The target, a tetratricopeptide repeat protein from Pseudomonadota, or possibly one domain of it: MALSRLQLDRGDANGAIETLQGSAAGAQNSPDYLAFYAALLQRQSRHREAAEQYQAALRLAPQSGVWLMGMGISLQALGRNGEAQEAFRRARASNSLSAELQAFVDQRLRQLQ

The starting design, a 73-residue minibinder: MSEKIRKTFLNDPDFKEAVELVKEGGVESMIKAFSILVKIARKNFPEGSKEYKRIIDLLPYPDLFVKEILAAQ

Predicted starting complex, target first:
Amino acid sequence: MALSRLQLDRGDANGAIETLQGSAAGAQNSPDYLAFYAALLQRQSRHREAAEQYQAALRLAPQSGVWLMGMGISLQALGRNGEAQEAFRRARASNSLSAELQAFVDQRLRQLQ
Amino acid sequence: MSEKIRKTFLNDPDFKEAVELVKEGGVESMIKAFSILVKIARKNFPEGSKEYKRIIDLLPYPDLFVKEILAAQ
């Protein structure tokens, strides 16, 4: 009974993500879906894959401030600091971030100085 | 978040389910929450609209989106 839930919290989270990837075959050009997939990968610390999926989403919707912030988070985690700075600066310039997210991005940019 | 967006989601009968799924916090629950929220957005706003673009920008983080919709005041 509870075993399935415990598996979802760890290994089956990755299995659920792989199932989502397969289910998304017909939604490959849907930038909202790609960005959500990237965010799930990011929650699982799969940062290289997350950055790739954010980049794919941003090719289709290049001015998405939250998605640029998301890409910056994963790039920073990978130690790709110059690229992370660029993503965070673009997120800030988008003027689409809430005050809370703007403060978050500003803090990340300070860390990367 | 605009008042129009906020009212649209609060008045949709499926929004309560998305909130509960976000609270559960698992990957499958988050996928289901995302699917509900996208459907509400597409039903109520044209995909080229300013409202739709604002919703979709935040929707990779359904927990943040739900928090903004439920914000007091």

The site lay mostly on the target's helices. Binder helix 3 covered a hydrophobic patch around the target's Leu20, Phe36 and Leu40, while helix 4 and the following loop reached its Val66 and Trp67. The target's Asp32, Arg43 and Glu100 offered charged partners. Nothing was tested at the bench: all structures and effects on binding came from a model.

Once methionine was put in place of the binder's Val38, the predicted interaction matched that of the baseline, the best design so far. Valine in helix 3 had only grazed the target's Asp32, and the longer methionine rested against it. A nonpolar chain probably gained little beside a carboxylate, and valine stayed.

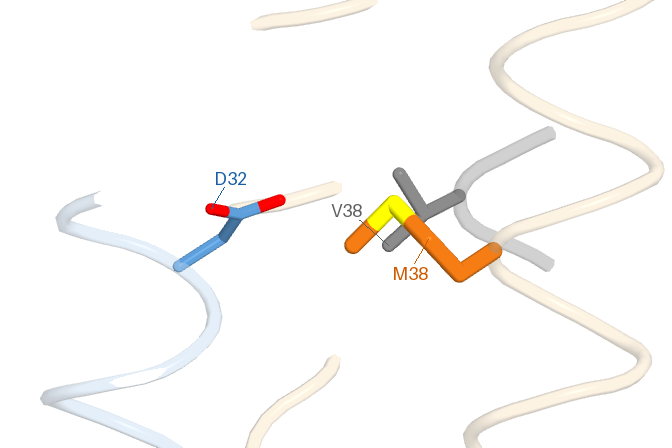
Methionine in place of Val38 beside the target's Asp32, with the old side chain gray, the new one orange and target residues blue. The close-ups each come from a single predicted structure, whose polar contacts are dashed; the description keeps to bonds found in a majority of the models.

The design with tryptophan in place of Asp57 was predicted to bind worse than the baseline. From helix 4, aspartate had hydrogen-bonded to the target's Ser96 and the backbone of Gly65 and Val66. Tryptophan lost those bonds, kept a backbone bond to Trp67 and lay against the target's Gln63, Ser64, Trp67 and Ser96 as the binder shifted. Bulk seemed a poor substitute for a compact hydrogen-bond acceptor.

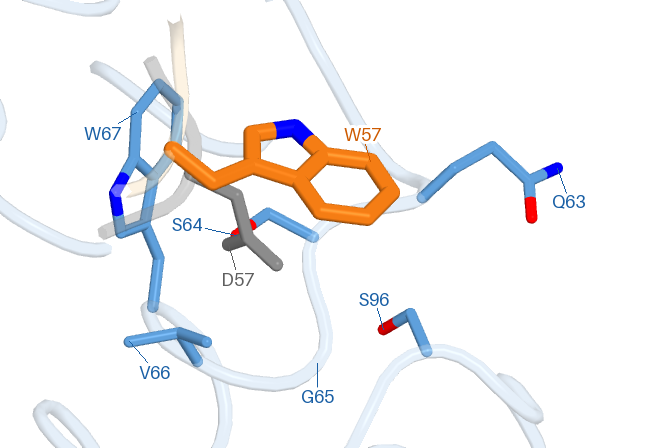
Tryptophan in place of Asp57, with target residues Gln63 to Trp67 and Ser96.

For leucine in place of Pro60, computed binding was lower. Proline in helix 4 had nestled against the target's Ala35, Phe36 and Trp67. Leucine lost Phe36, the binder moved, and its Ile56 let go of the target's Trp67, suggesting too little room for the larger side chain.

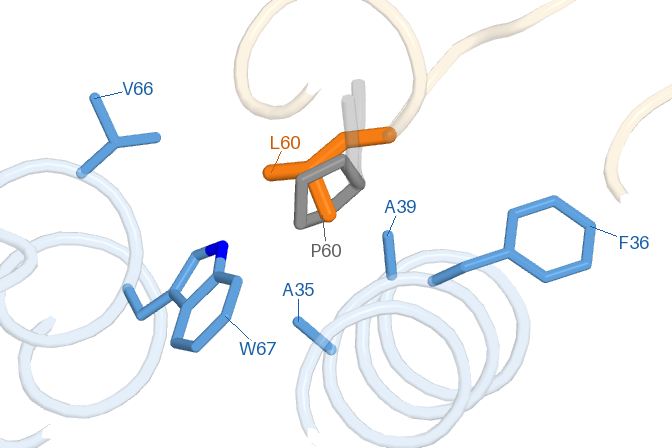
Leucine in place of Pro60, near the target's Ala35, Phe36 and Trp67.

Alanine in place of Pro60 was judged beneficial to predicted binding and entered the baseline. It touched only the target's Ala35, so added contact could not explain the gain. Alanine may have fitted the tight space while suiting the helix better than proline.

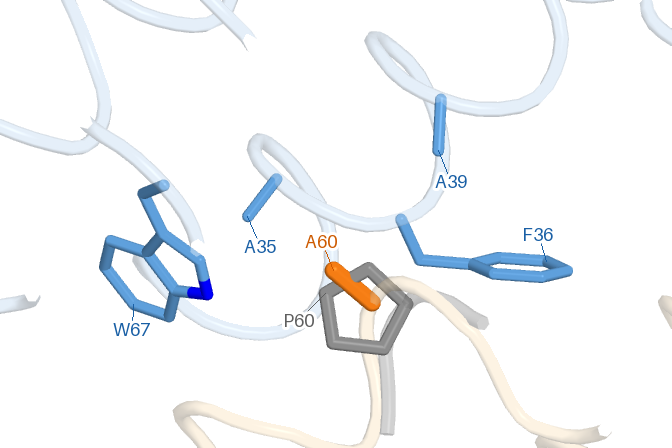
Alanine in place of Pro60, near the target's Ala35, Phe36 and Trp67.

Swapped into the baseline, glutamate in place of Arg42 severely impaired modelled binding. Arginine in helix 3 had formed a salt bridge with the target's Asp32; with glutamate, no reliable complex emerged. Facing one negative charge with another was the likely cause.

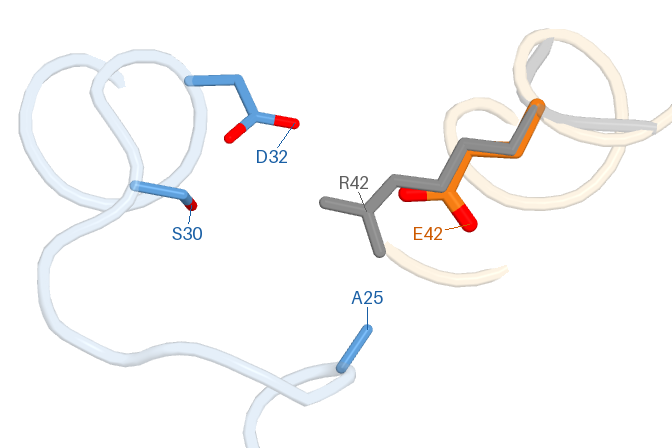
Glutamate in place of Arg42, laid onto the earlier pose, with the target's Ala25, Ser30 and Asp32.

With leucine in place of Ile31, the predicted interaction was badly undermined. Isoleucine in helix 3 had sat against the target's Leu20, Phe36 and Leu40, but the leucine design could not be placed with confidence. Since the two are isomers, the patch appeared sensitive to where a side chain branches.

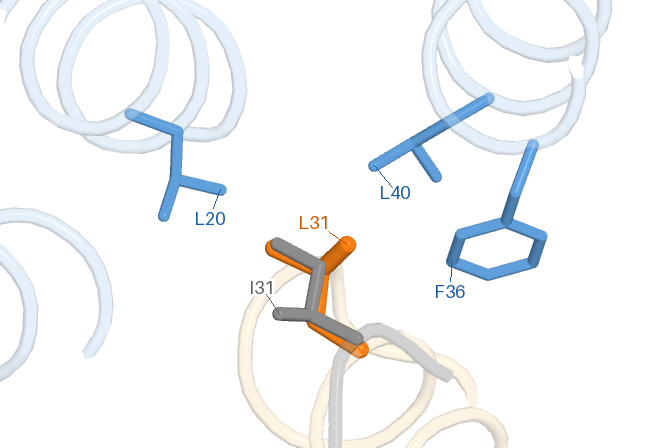
Leucine in place of Ile31, with the target's Leu20, Phe36 and Leu40.

The design with threonine in place of Val27 and leucine in place of Asp57 was expected to be a far worse binder. Position 27, in helix 3, traded nonpolar contact with the target's Leu8 and Ala13 for a hydrogen bond to Gln44. Leucine kept contact with the target's Trp67 but lost the bonds to Val66 and Ser96. Either mismatch in polarity could have been responsible.

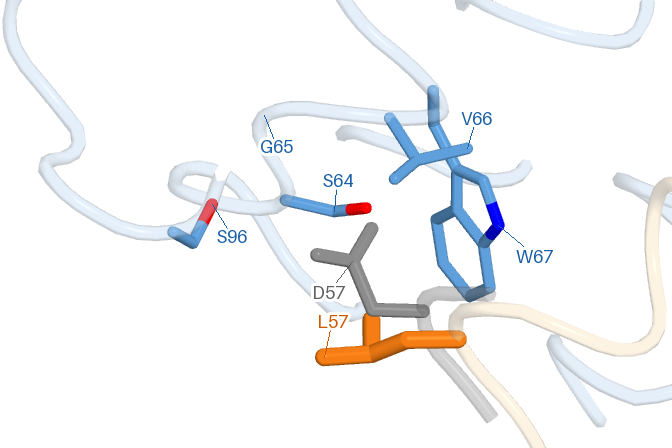
Leucine in place of Asp57, with target residues Ser64 to Trp67 and Ser96.

For tryptophan in place of Tyr61, predicted binding was much lower. This loop tyrosine had lain on the target's Ala39 and Val66 and hydrogen-bonded to Gln42 and Tyr54. Tryptophan kept the packing and extended it to Met69 and Gly70, but made neither bond, which pointed to the value of the hydroxyl.

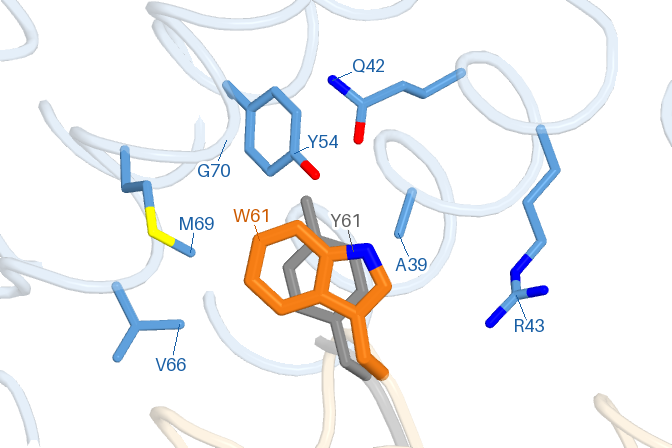
Tryptophan in place of Tyr61, with target residues including Ala39, Gln42, Tyr54, Val66, Met69 and Gly70.

Valine in place of Phe34, together with histidine in place of Lys67, was judged highly detrimental, with no dependable binding mode predicted. Phenylalanine in helix 3 had covered the target's Asp32, Tyr33 and Phe36, and lysine in helix 5 had paired with its Glu100. Losing the ring, the charge or both may have mattered.

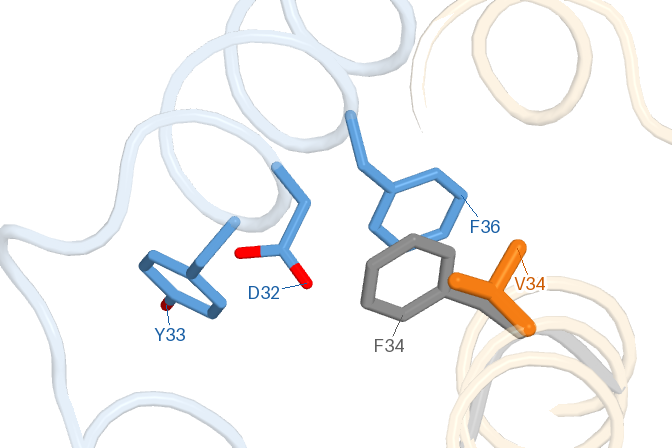
Valine in place of Phe34, laid onto the earlier pose, with the target's Asp32, Tyr33 and Phe36.

Tyrosine in place of Phe34 left modelled binding essentially unaltered and was not kept. The ring now touched only the target's Phe36. The binder's Arg42 lost its salt bridge to Asp32, while its Asp63 gained one to the target's Arg43, so losses and gains may have offset each other.

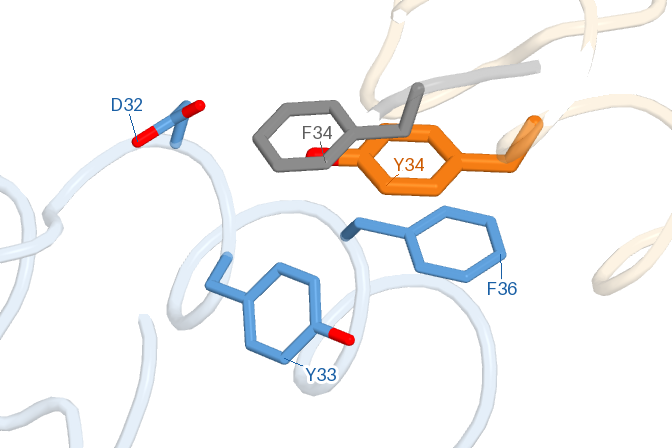
Tyrosine in place of Phe34, with the target's Asp32, Tyr33 and Phe36.

Once valine was put in place of Phe34 and leucine in place of Tyr61, the predicted interaction was greatly weakened. No trustworthy complex remained to inspect. The edits removed a ring from the target's Tyr33 and Phe36 and a hydroxyl from its Gln42 and Tyr54, and their effects could not be separated.

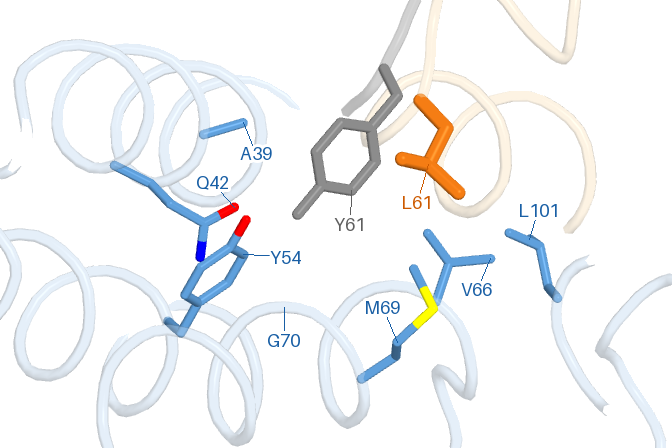
Leucine in place of Tyr61, laid onto the earlier pose, with target residues including Ala39, Gln42, Tyr54 and Val66.

The design with alanine in place of Pro62 was predicted to bind far worse than the baseline. Proline in helix 5 had rested on the target's Phe36. Alanine made no consistent contact, and the binder's Met30 also left Phe36. This proline probably supplied both packing and a useful backbone shape.

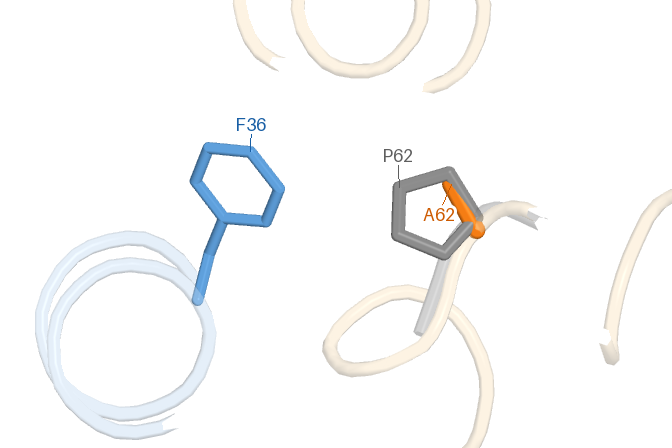
Alanine in place of Pro62, with the target's Phe36.

For methionine in place of Val38, now alongside Ala60, computed binding held steady. Like valine, it only brushed the target's Asp32, with which the binder's Phe34 lost contact. The position again looked peripheral, and valine remained.

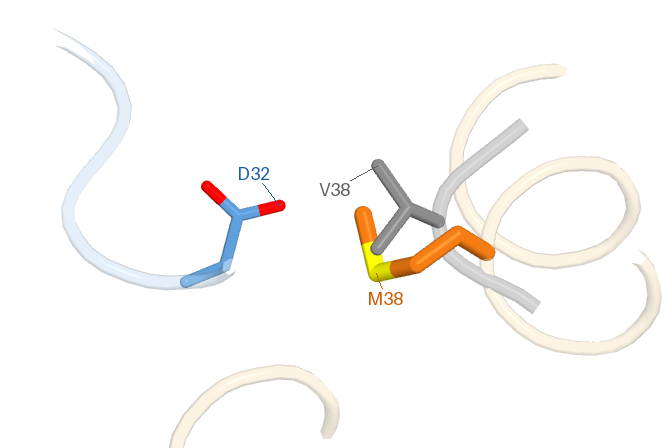
Methionine in place of Val38, with the target's Asp32.

Tyrosine in place of Ile31, paired with lysine in place of Ile56, was judged very harmful to predicted binding. The binder found no convincing placement. Tyrosine may have crowded the target's Leu20, Phe36 and Leu40, or lysine may have sat poorly where Ile56, in helix 4, had met the target's Asp32 and Trp67.

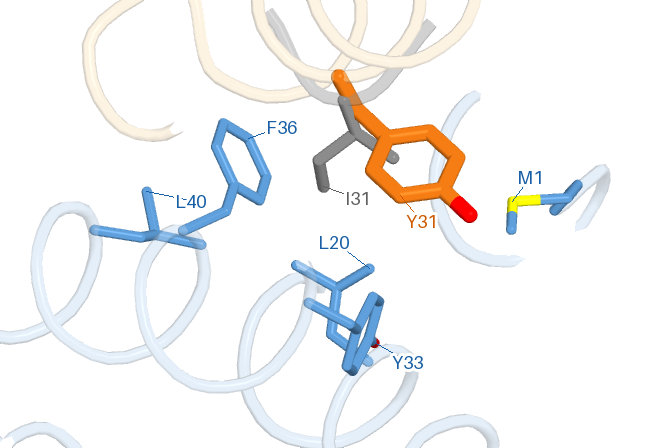
Tyrosine in place of Ile31, with target residues including Leu20, Tyr33, Phe36 and Leu40.

Introduced together, serine in place of Arg42 and phenylalanine in place of Ala60 sharply reduced expected binding. The complex could not be modelled confidently. Serine gave up the charge facing the target's Asp32, and phenylalanine brought bulk to its Ala35. Both echoed earlier losses, but neither could be singled out.

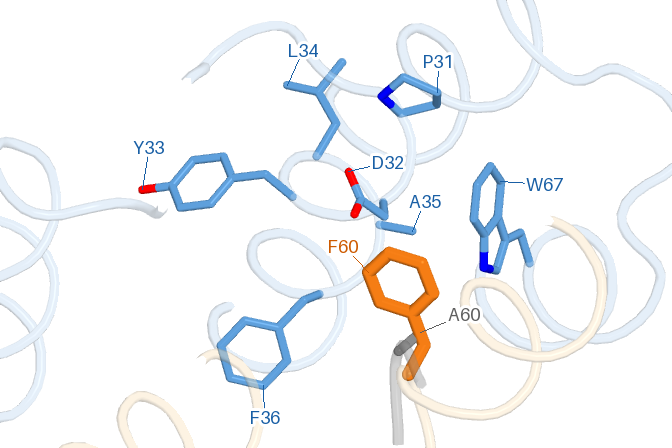
Phenylalanine in place of Ala60, laid onto the earlier pose, with target residues Pro31 to Phe36 and Trp67.

With tryptophan in place of Phe34, the predicted interaction was strengthened, and the edit joined the baseline. Tryptophan met the same target residues as before, Asp32, Tyr33 and Phe36. Its broader ring presumably covered them more fully.

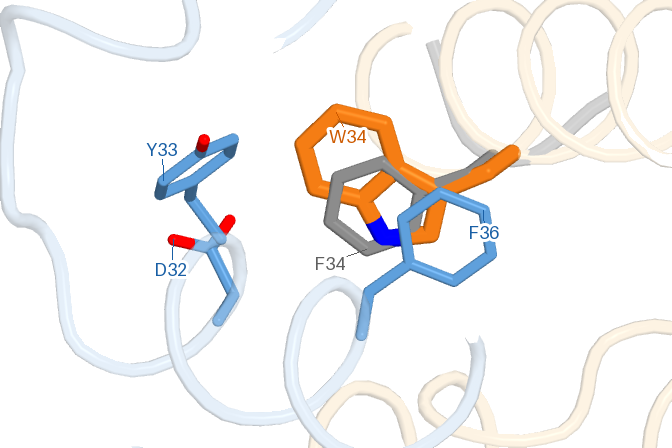
Tryptophan in place of Phe34, with the target's Asp32, Tyr33 and Phe36.

The design with alanine in place of both Met30 and Ile56 was predicted to be a better binder, and both edits were kept. In helix 3, Ala30 only skimmed the target's Phe36, where methionine had packed, and Arg43. Ala56 gave up side-chain packing but retained the backbone bond to the target's Trp67. The binder's Tyr52 gained a hydrogen bond to the target's Asp32, while Trp34 lost contact with it. Smaller side chains may have eased the fit, though neither edit was tested alone.

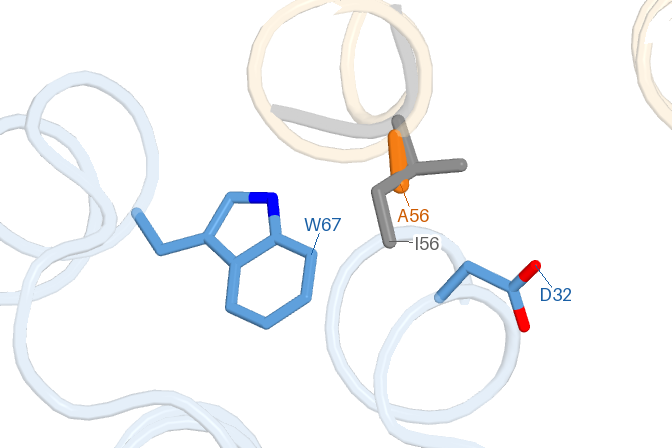
Alanine in place of Ile56, with the target's Asp32 and Trp67.

That design, carrying Ala30, Trp34, Ala56 and Ala60, was the best overall, with a confidently modelled interface and far better predicted binding than the start.

Its sequence: MSEKIRKTFLNDPDFKEAVELVKEGGVESAIKAWSILVKIARKNFPEGSKEYKRIADLLAYPDLFVKEILAAQ

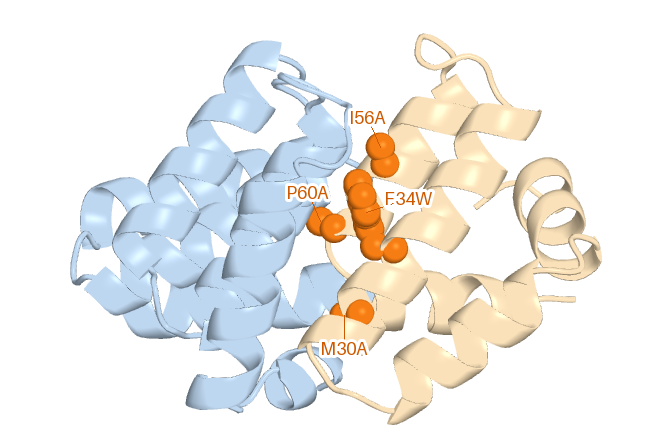
The final complex, with the target pale blue, the binder pale orange and side chains that differ from the start as orange spheres.

For this target, the predictions favored nonpolar cover of its Phe36 and neighbors: isoleucine at binder position 31, a large aromatic ring at 34, preferably tryptophan, and proline at 62. Around that core they favored specific polar partners. The binder's Arg42 faced the target's Asp32, its Asp57 bonded to the Gly65 to Trp67 backbone and Ser96, and its Tyr61 reached Gln42 and Tyr54. Binder residues Val27 and Lys67 also stayed in the interface, but were never changed alone.

Alanine was favored at binder position 60 and, as a pair, at 30 and 56, while 38 seemed indifferent to valine or methionine. The predictions argued against bulk at 60, a negative charge at 42, even a conservative swap to leucine at 31, and trading the hydrogen bonds of Asp57 or Tyr61 for more hydrophobic surface.